Substitutions in a minibinder against an SDR family oxidoreductase

Target, an SDR family oxidoreductase from Pseudomonadota (possibly a single domain of it): MERRGAAVAPGPIWTPLIPSTMPADTVANFGRQSPMKRPGQPAELAAAYVTLADPLSSYVSGATIAVTGGRPIL

Starting minibinder, 76 residues: PSDAEAKLMIQTHIEALRIARKELIALGLRDKKGIKTMVKAAKSFLREMKKAAPKLVKVQRRFKKEIKRIAALANQ

Backbone model:
Amino acid sequence: MERRGAAVAPGPIWTPLIPSTMPADTVANFGRQSPMKRPGQPAELAAAYVTLADPLSSYVSGATIAVTGGRPIL
Amino acid sequence: PSDAEAKLMIQTHIEALRIARKELIALGLRDKKGIKTMVKAAKSFLREMKKAAPKLVKVQRRFKKEIKRIAALANQ
């Protein structure tokens, strides 16, 4: 019996809490280490979850969906 | 991650789940199996955060509440 399993692996995701709670150097560099050279947005992370809920994605199993701006995960 | 980083990760995920829930409603996506898959993925993230930052009880409860709101879509 095989069960459909998946995970979502976020990279740096921008929210208003970043500039309000983090040091200025951290804010200035937030997400710049990703290949896309920017942080992601909450909506970009949300899209991965919506994809998992879509019945057309039923063949996704045992996978981790990376929302990382191009940083590889294994 | 530090407790401060973990709190931000959980808060960010709560916002993402709220957006995702609104999108499921707008798209009419109420498939029980699909929502279950989404819920399991969100629970997996919560499990990792409980290991990394067990003291963040309040924000973890808020996250769990959002998971329940999503799970309820399959029953509407």

The site centered on a helical stretch of the target bearing Pro42, Ala43, Leu45, Ala46, Tyr49, Val50, Leu52 and Ala53. Binder helix 1 lay along it and reached a second patch, from target Pro10 to Met22. The binder's following loop met target Asp54 and Pro55, and helix 2 added contacts alongside. All structures and binding outcomes here were computed, with no affinity measurements behind them.

In round 1, Ala41→Phe in the binder, compared with the starting design, produced far looser predicted binding. This helix 2 alanine had only grazed target Ala6, Ala7, Tyr49 and Leu52, and with phenylalanine the complex could not be modelled reliably. The light contact probably concealed a space too small for a ring. The starting sequence remained the working design.

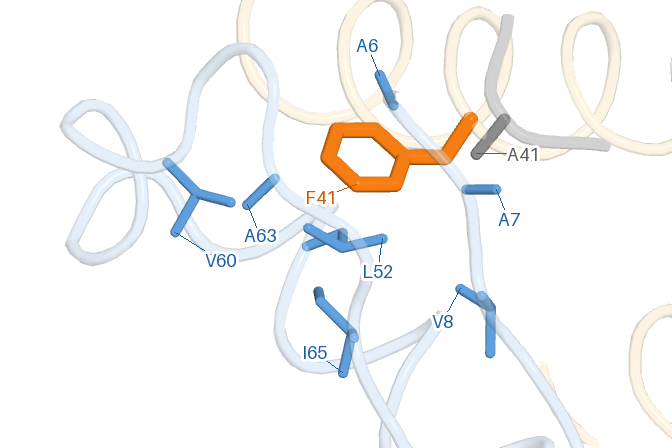
Binder Ala41→Phe near target Ala6, Ala7, Val8 and Leu52, with the old side chain gray, the new one orange and target residues blue. Dashes in these pictures mark polar contacts in a single prediction; the text goes by what most predictions agree on, which may be fewer bonds.

Introducing Thr12→Val/Ala16→Phe/Asp31→Phe in round 2 sharply lowered predicted affinity. In helix 1, Thr12 had rested on target Ile13 and Thr15, and Ala16 on target Leu45 and Ala46, while the binder's loop residue Asp31 had met target Pro55. No dependable binding mode emerged. Crowding at position 16 was a plausible cause, but the three effects could not be separated.

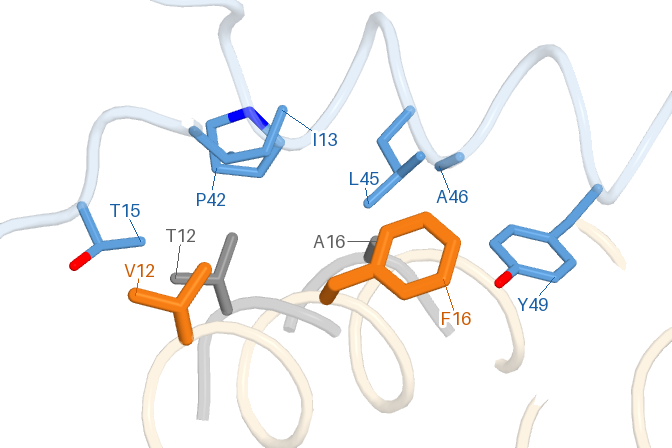
Binder Ala16→Phe and Thr12→Val near target Ile13, Thr15, Leu45 and Ala46.

Round 3, His13→Phe/Ala16→Tyr/Leu27→Phe, amounted to a large downgrade in predicted binding. All three lay in helix 1, and the variant's placement was uncertain. Binder His13 had touched target Pro10, Leu45 and Tyr49 and hydrogen-bonded to that tyrosine, whereas Leu27 had just brushed target Val50. A phenylalanine side chain cannot form that bond, and position 16 again carried a ring, so either change could have contributed.

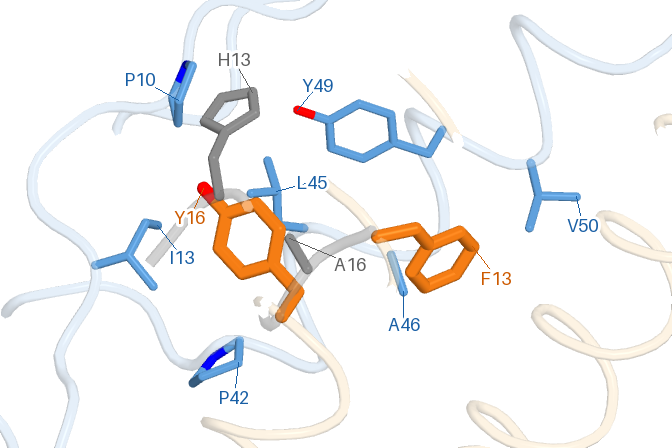
Binder Ala16→Tyr and His13→Phe near target Pro10, Leu45, Ala46 and Tyr49.

In round 4, Thr37→Lys produced predicted binding about equivalent to the working design's and was not kept. The helix 2 threonine had contacted target Arg4 and Leu52. Lysine retained the leucine contact and hydrogen-bonded to the backbone of target Ser57 and Val60. Burying and ordering a flexible, charged side chain may have cost as much as those bonds returned.

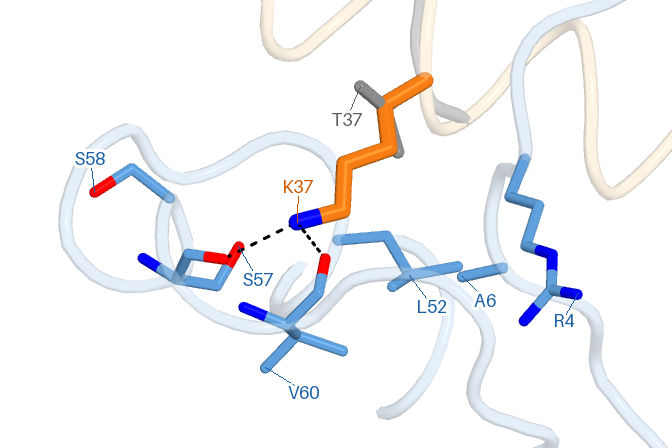
Binder Thr37→Lys near target Arg4, Leu52, Ser57 and Val60.

Introducing Val57→Thr into the binder in round 5 raised its predicted affinity. The position lay in helix 3, where neither valine nor the similarly sized, more polar threonine made lasting contact with the target, so the contacts did not explain the gain. The substitution entered the working design.

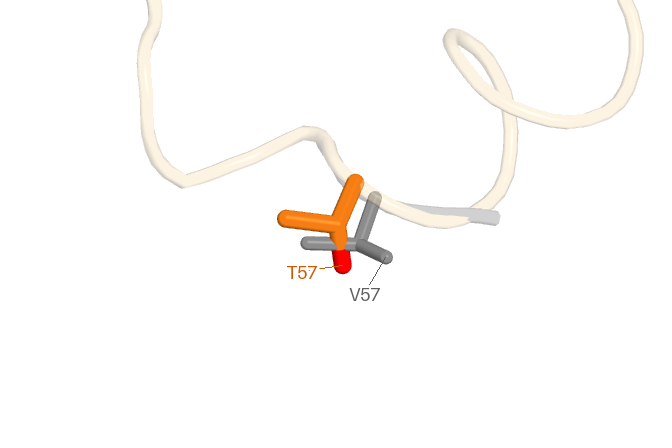
Binder Val57→Thr, with no target residue close enough to be drawn.

Round 6, Leu17→Met/Ile19→Glu, was a major downgrade to modelled binding. Methionine preserved the leucine's contact with target Tyr49. Binder Ile19 had covered target Pro42, Ala43 and Ala46, but glutamate scarcely reached the last of these, and binder Leu8 also lost contact with target Leu17. Placing a charge over that nonpolar patch seemed the likelier culprit, though it was not tested alone.

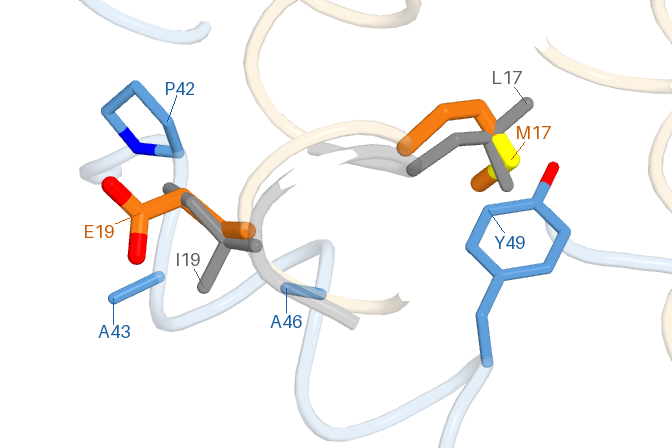
Binder Ile19→Glu and Leu17→Met near target Pro42, Ala43, Ala46 and Tyr49.

In round 7, Gly34→Ala gave much the same predicted binding as the working design. The helix 2 glycine had made only glancing contact with target Arg3, Leu52 and Ala53. Alanine settled against target Ala53, Asp54 and Pro55, and binder Met38 gained contact with target Leu52. The methyl group apparently fitted without clear benefit, and glycine stayed.

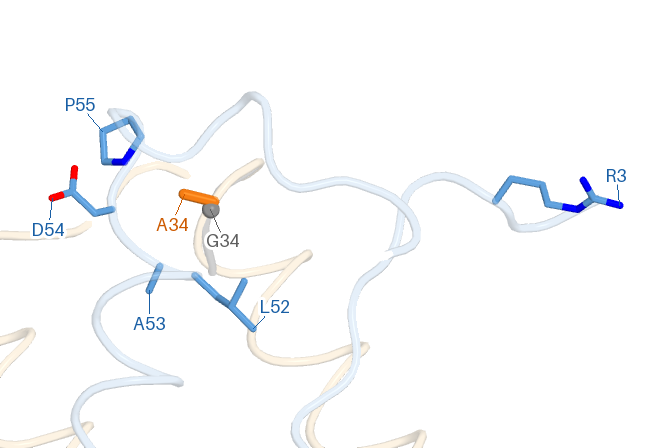
Binder Gly34→Ala near target Ala53, Asp54 and Pro55.

Introducing Leu8→Trp in round 8 greatly lowered predicted affinity. In the working design this helix 1 leucine lay against target Leu17, whereas tryptophan met target Pro12, Ile18 and Phe30. The bulky indole may have reached these new partners at the expense of how well the helix sat.

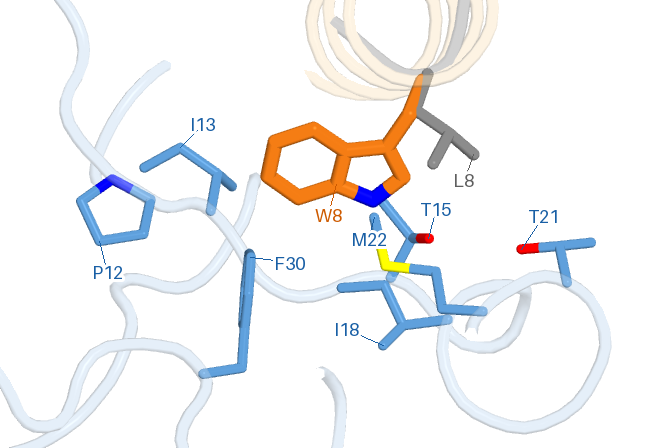
Binder Leu8→Trp near target Pro12, Ile18 and Phe30.

Round 9, His13→Glu/Leu24→Ile/Gly34→Ser, was roughly neutral for predicted binding and was not carried forward. Glutamate kept both the contact and the hydrogen bond with target Tyr49 but gave up target Pro10 and Leu45. Isoleucine, in helix 1, held target Ala53 while losing Val50. Serine met target Ala53 and Pro55, and binder Met38 gained target Leu52. The preserved bond and new contacts may have cushioned the losses.

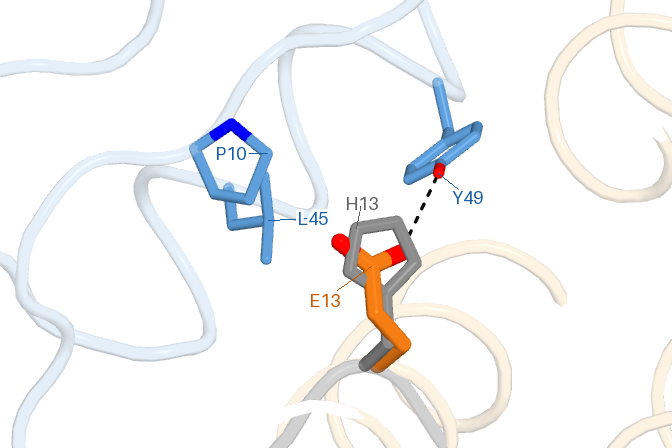
Binder His13→Glu near target Pro10, Leu45 and Tyr49.

In round 10, Leu8→Phe/Ala16→Val/Gly34→Ile produced far looser predicted binding than the working design. The original residues had faced, respectively, target Leu17, the Leu45 and Ala46 pair, and the surface around Ala53. No trustworthy complex was obtained for the variant. Every substitution added bulk, which suggested crowding without showing where.

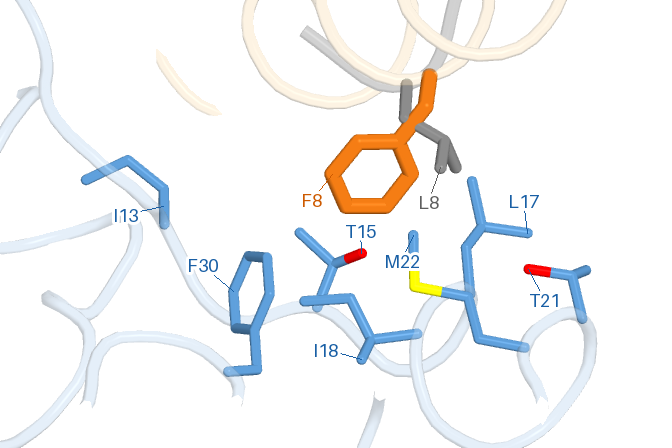
Binder Leu8→Phe near target Leu17, Ile18 and Met22.

Introducing Leu17→Val/Leu24→Asp into the binder in round 11 steeply lowered its expected affinity. Binder Leu17 had leaned on target Tyr49, and Leu24 on target Val50 and Ala53, but the variant could not be placed with confidence. Valine shortened one hydrophobic side chain and aspartate replaced the other with a charge, probably weakening the hold of helix 1.

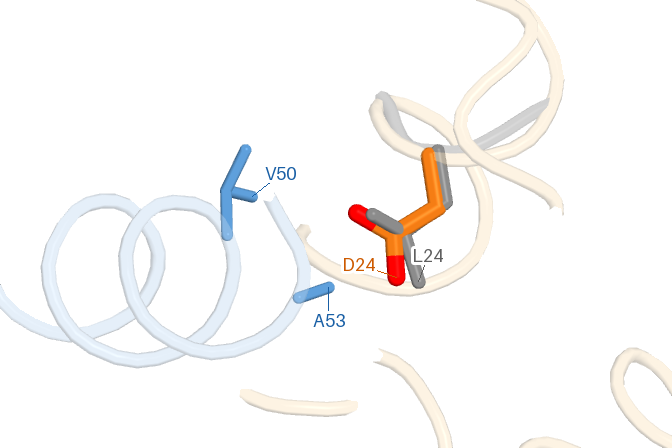
Binder Leu24→Asp near target Val50 and Ala53.

Round 12, Gln11→Tyr/His13→Asn, counted as a downgrade to predicted binding. Tyrosine, like the helix 1 glutamine before it, contacted target Leu17. Asparagine still hydrogen-bonded to target Tyr49 but lost the histidine's packing against target Pro10, Leu45 and Tyr49. Although binder Ala16 gained contact with that tyrosine, the result suggested that the bond needed packing around it. A cost from position 11 could not be excluded.

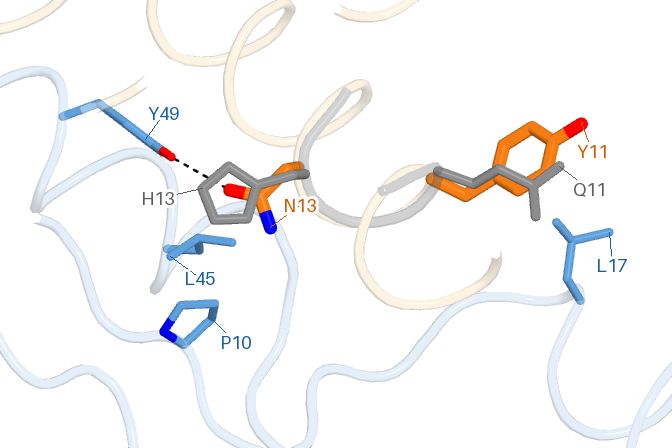
Binder His13→Asn and Gln11→Tyr near target Pro10, Leu17, Leu45 and Tyr49.

In round 13, Ala16→Lys produced much looser predicted binding than the working design. Alanine had nestled against target Leu45 and Ala46, and lysine left no reliable bound arrangement. This single substitution pointed to a tight, nonpolar space between the helices, consistent with the combinations that had put phenylalanine, tyrosine or valine there.

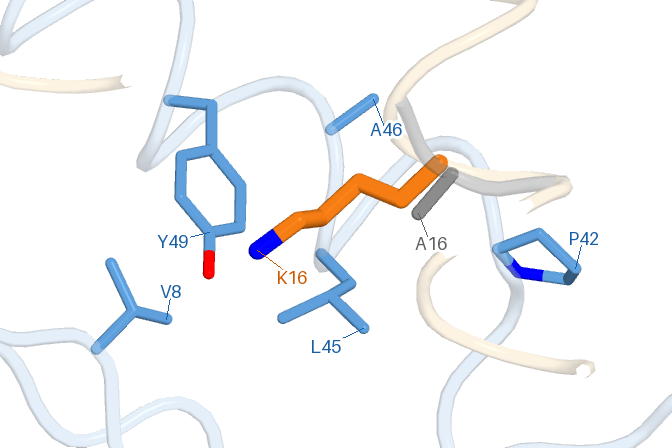
Binder Ala16→Lys, laid onto the earlier design's pose, near target Pro42, Leu45, Ala46 and Tyr49.

Introducing Leu8→Asp/Glu15→Ser/Leu17→Ala in round 14 lowered predicted affinity by a wide margin. Aspartate left target Leu17 and only skimmed target Ile18, serine kept the contact with target Pro42, and alanine no longer reached target Tyr49. Binder Ala41 picked up contact with that tyrosine, but the loss of two hydrophobic leucines probably dominated.

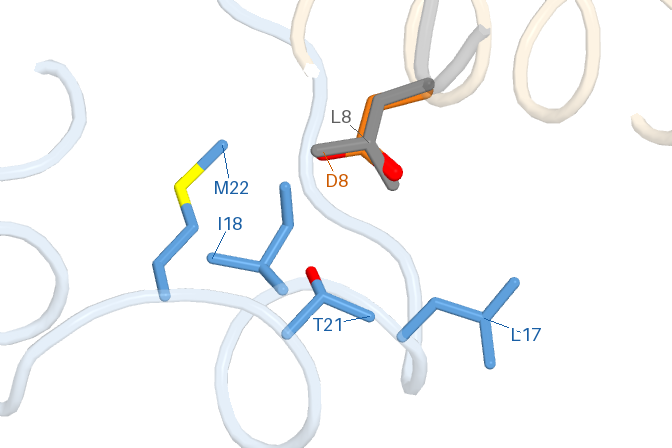
Binder Leu8→Asp near target Leu17, Ile18, Thr21 and Met22.

Round 15, Thr12→Ala/Met38→Ala, was an upgrade to predicted binding. Binder position 12 kept target Ile13 and released Thr15, while position 38, in helix 2, kept target Ala53 and released Tyr49. Elsewhere, binder Leu8 gained target Met22 and binder Ala42 gained target Tyr49. Smaller side chains may have let the helices settle closer, and alanine also favors helix formation. Both were carried forward, their separate contributions unknown.

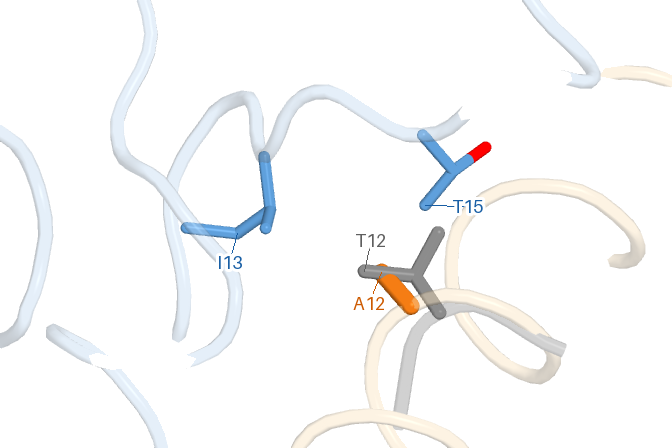
Binder Thr12→Ala near target Ile13 and Thr15.

In round 16, Leu8→Ile/Leu17→Glu/Leu27→Val produced far weaker computed binding than the updated working design. Isoleucine retained target Leu17 and Ile18 but lost Met22, valine lost a marginal contact with target Val50, and binder Gln11 came away from target Leu17. Glutamate still lay against target Tyr49, where a partly buried charge was plausibly a poor replacement for leucine.

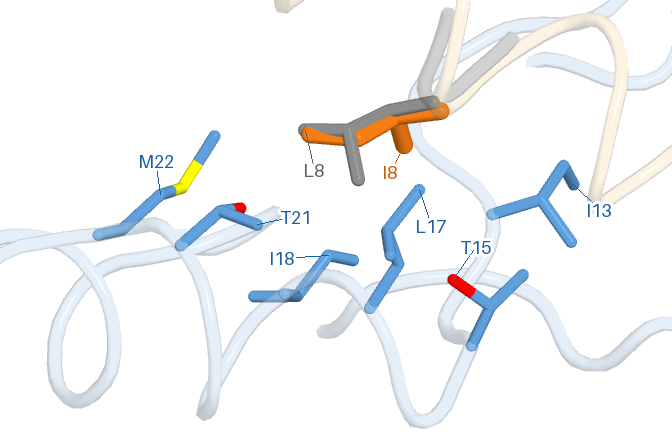
Binder Leu8→Ile near target Leu17, Ile18 and Met22.

Introducing Leu17→Ile/Glu23→Gly into the binder in round 17 lowered its predicted affinity. Isoleucine maintained contact with target Tyr49, and glycine removed only a faint touch on target Val50, so the contacts explained little. Both new residues favor helices less than those they replaced and might have destabilized helix 1.

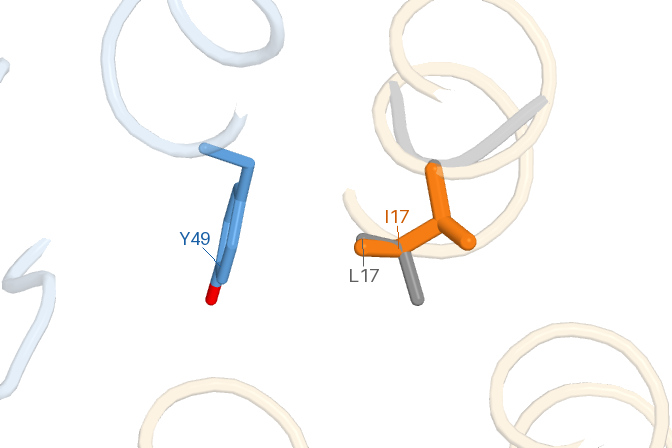
Binder Leu17→Ile beside target Tyr49.

Round 18, Leu24→Ile, was essentially neutral for predicted binding. Both isomers rested on target Val50 and Ala53, suggesting that this nonpolar patch accepted either branching pattern. The working design kept leucine.

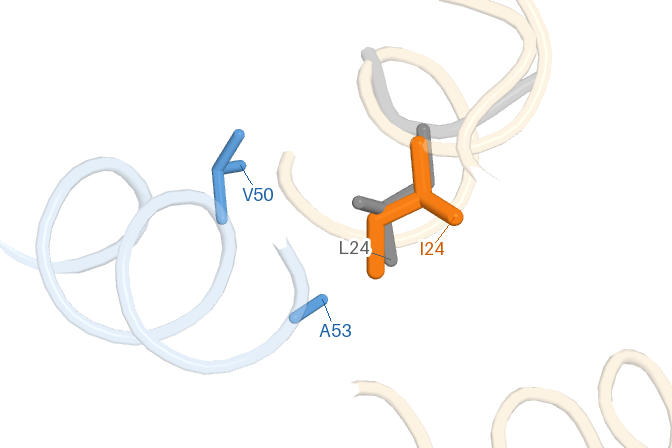
Binder Leu24→Ile near target Val50 and Ala53.

In round 19, Gln11→Phe/Gly34→Ala/Lys40→Arg produced tighter predicted binding than the working design, and all three were kept. Phenylalanine held target Leu17 and added Thr15, alanine again met target Ala53, Asp54 and Pro55, and arginine in helix 2 exchanged a slight contact with target Ala6 for one with Arg4. Contact with target Leu52 passed from binder Thr37 to Ala38. Since Gly34→Ala had been neutral in an earlier background, the ring's broader nonpolar surface was a tempting explanation, but no variant isolated it.

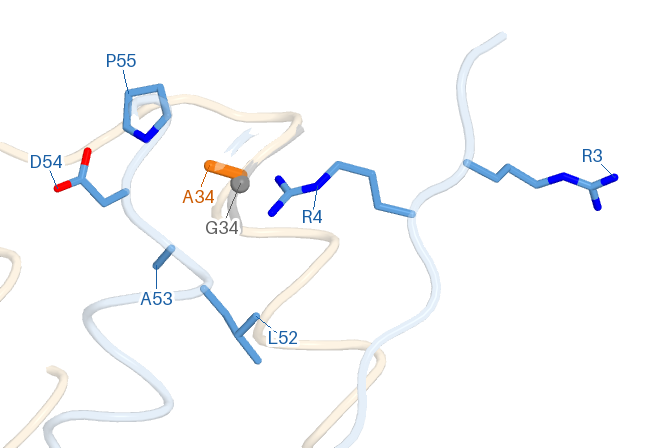
Binder Gly34→Ala near target Leu52, Ala53, Asp54 and Pro55.

The best design overall carried Gln11→Phe/Thr12→Ala/Gly34→Ala/Met38→Ala/Lys40→Arg/Val57→Thr. It had a confidently modelled interface and was predicted to bind far better than the starting design.

Final sequence: PSDAEAKLMIFAHIEALRIARKELIALGLRDKKAIKTAVRAAKSFLREMKKAAPKLTKVQRRFKKEIKRIAALANQ

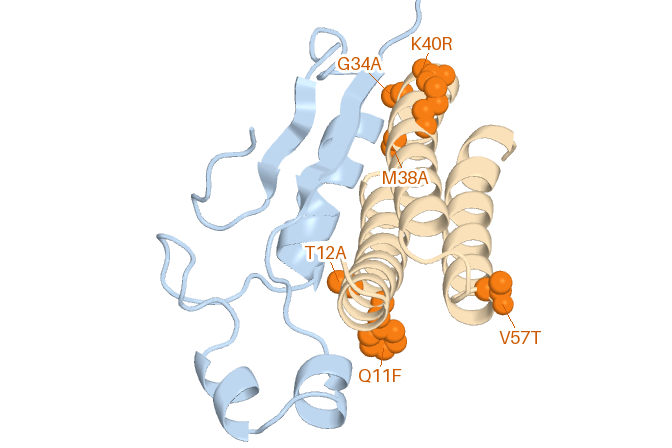
The whole final complex, with the target pale blue, the binder pale orange and the side chains that differ from the start as orange spheres.

The predictions favored a largely nonpolar interface carried by binder helix 1. It had Leu8 on target Leu17, Ile18 and Met22, binder Leu17 on target Tyr49, Ile19 over target Pro42, Ala43 and Ala46, and leucine or isoleucine at 24 on target Val50 and Ala53. Binder position 13 fared best with a side chain that both packed against and hydrogen-bonded to target Tyr49, as histidine did and, in one combination, glutamate. Alanine was favored at binder positions 16 and 41. Alanines at 12, 34 and 38 and phenylalanine at 11 belonged to improved combinations, and threonine at 57 helped from outside the interface.

The predictions most directly disfavored lysine at binder position 16, phenylalanine at 41 and tryptophan at 8. On the weaker evidence of combined substitutions, they also argued against other enlargements at 16, shorter side chains at 17, and acidic residues at 8, 17, 19 or 24. Overall, they favored small side chains where the two proteins came closest and medium-sized hydrophobic ones around them.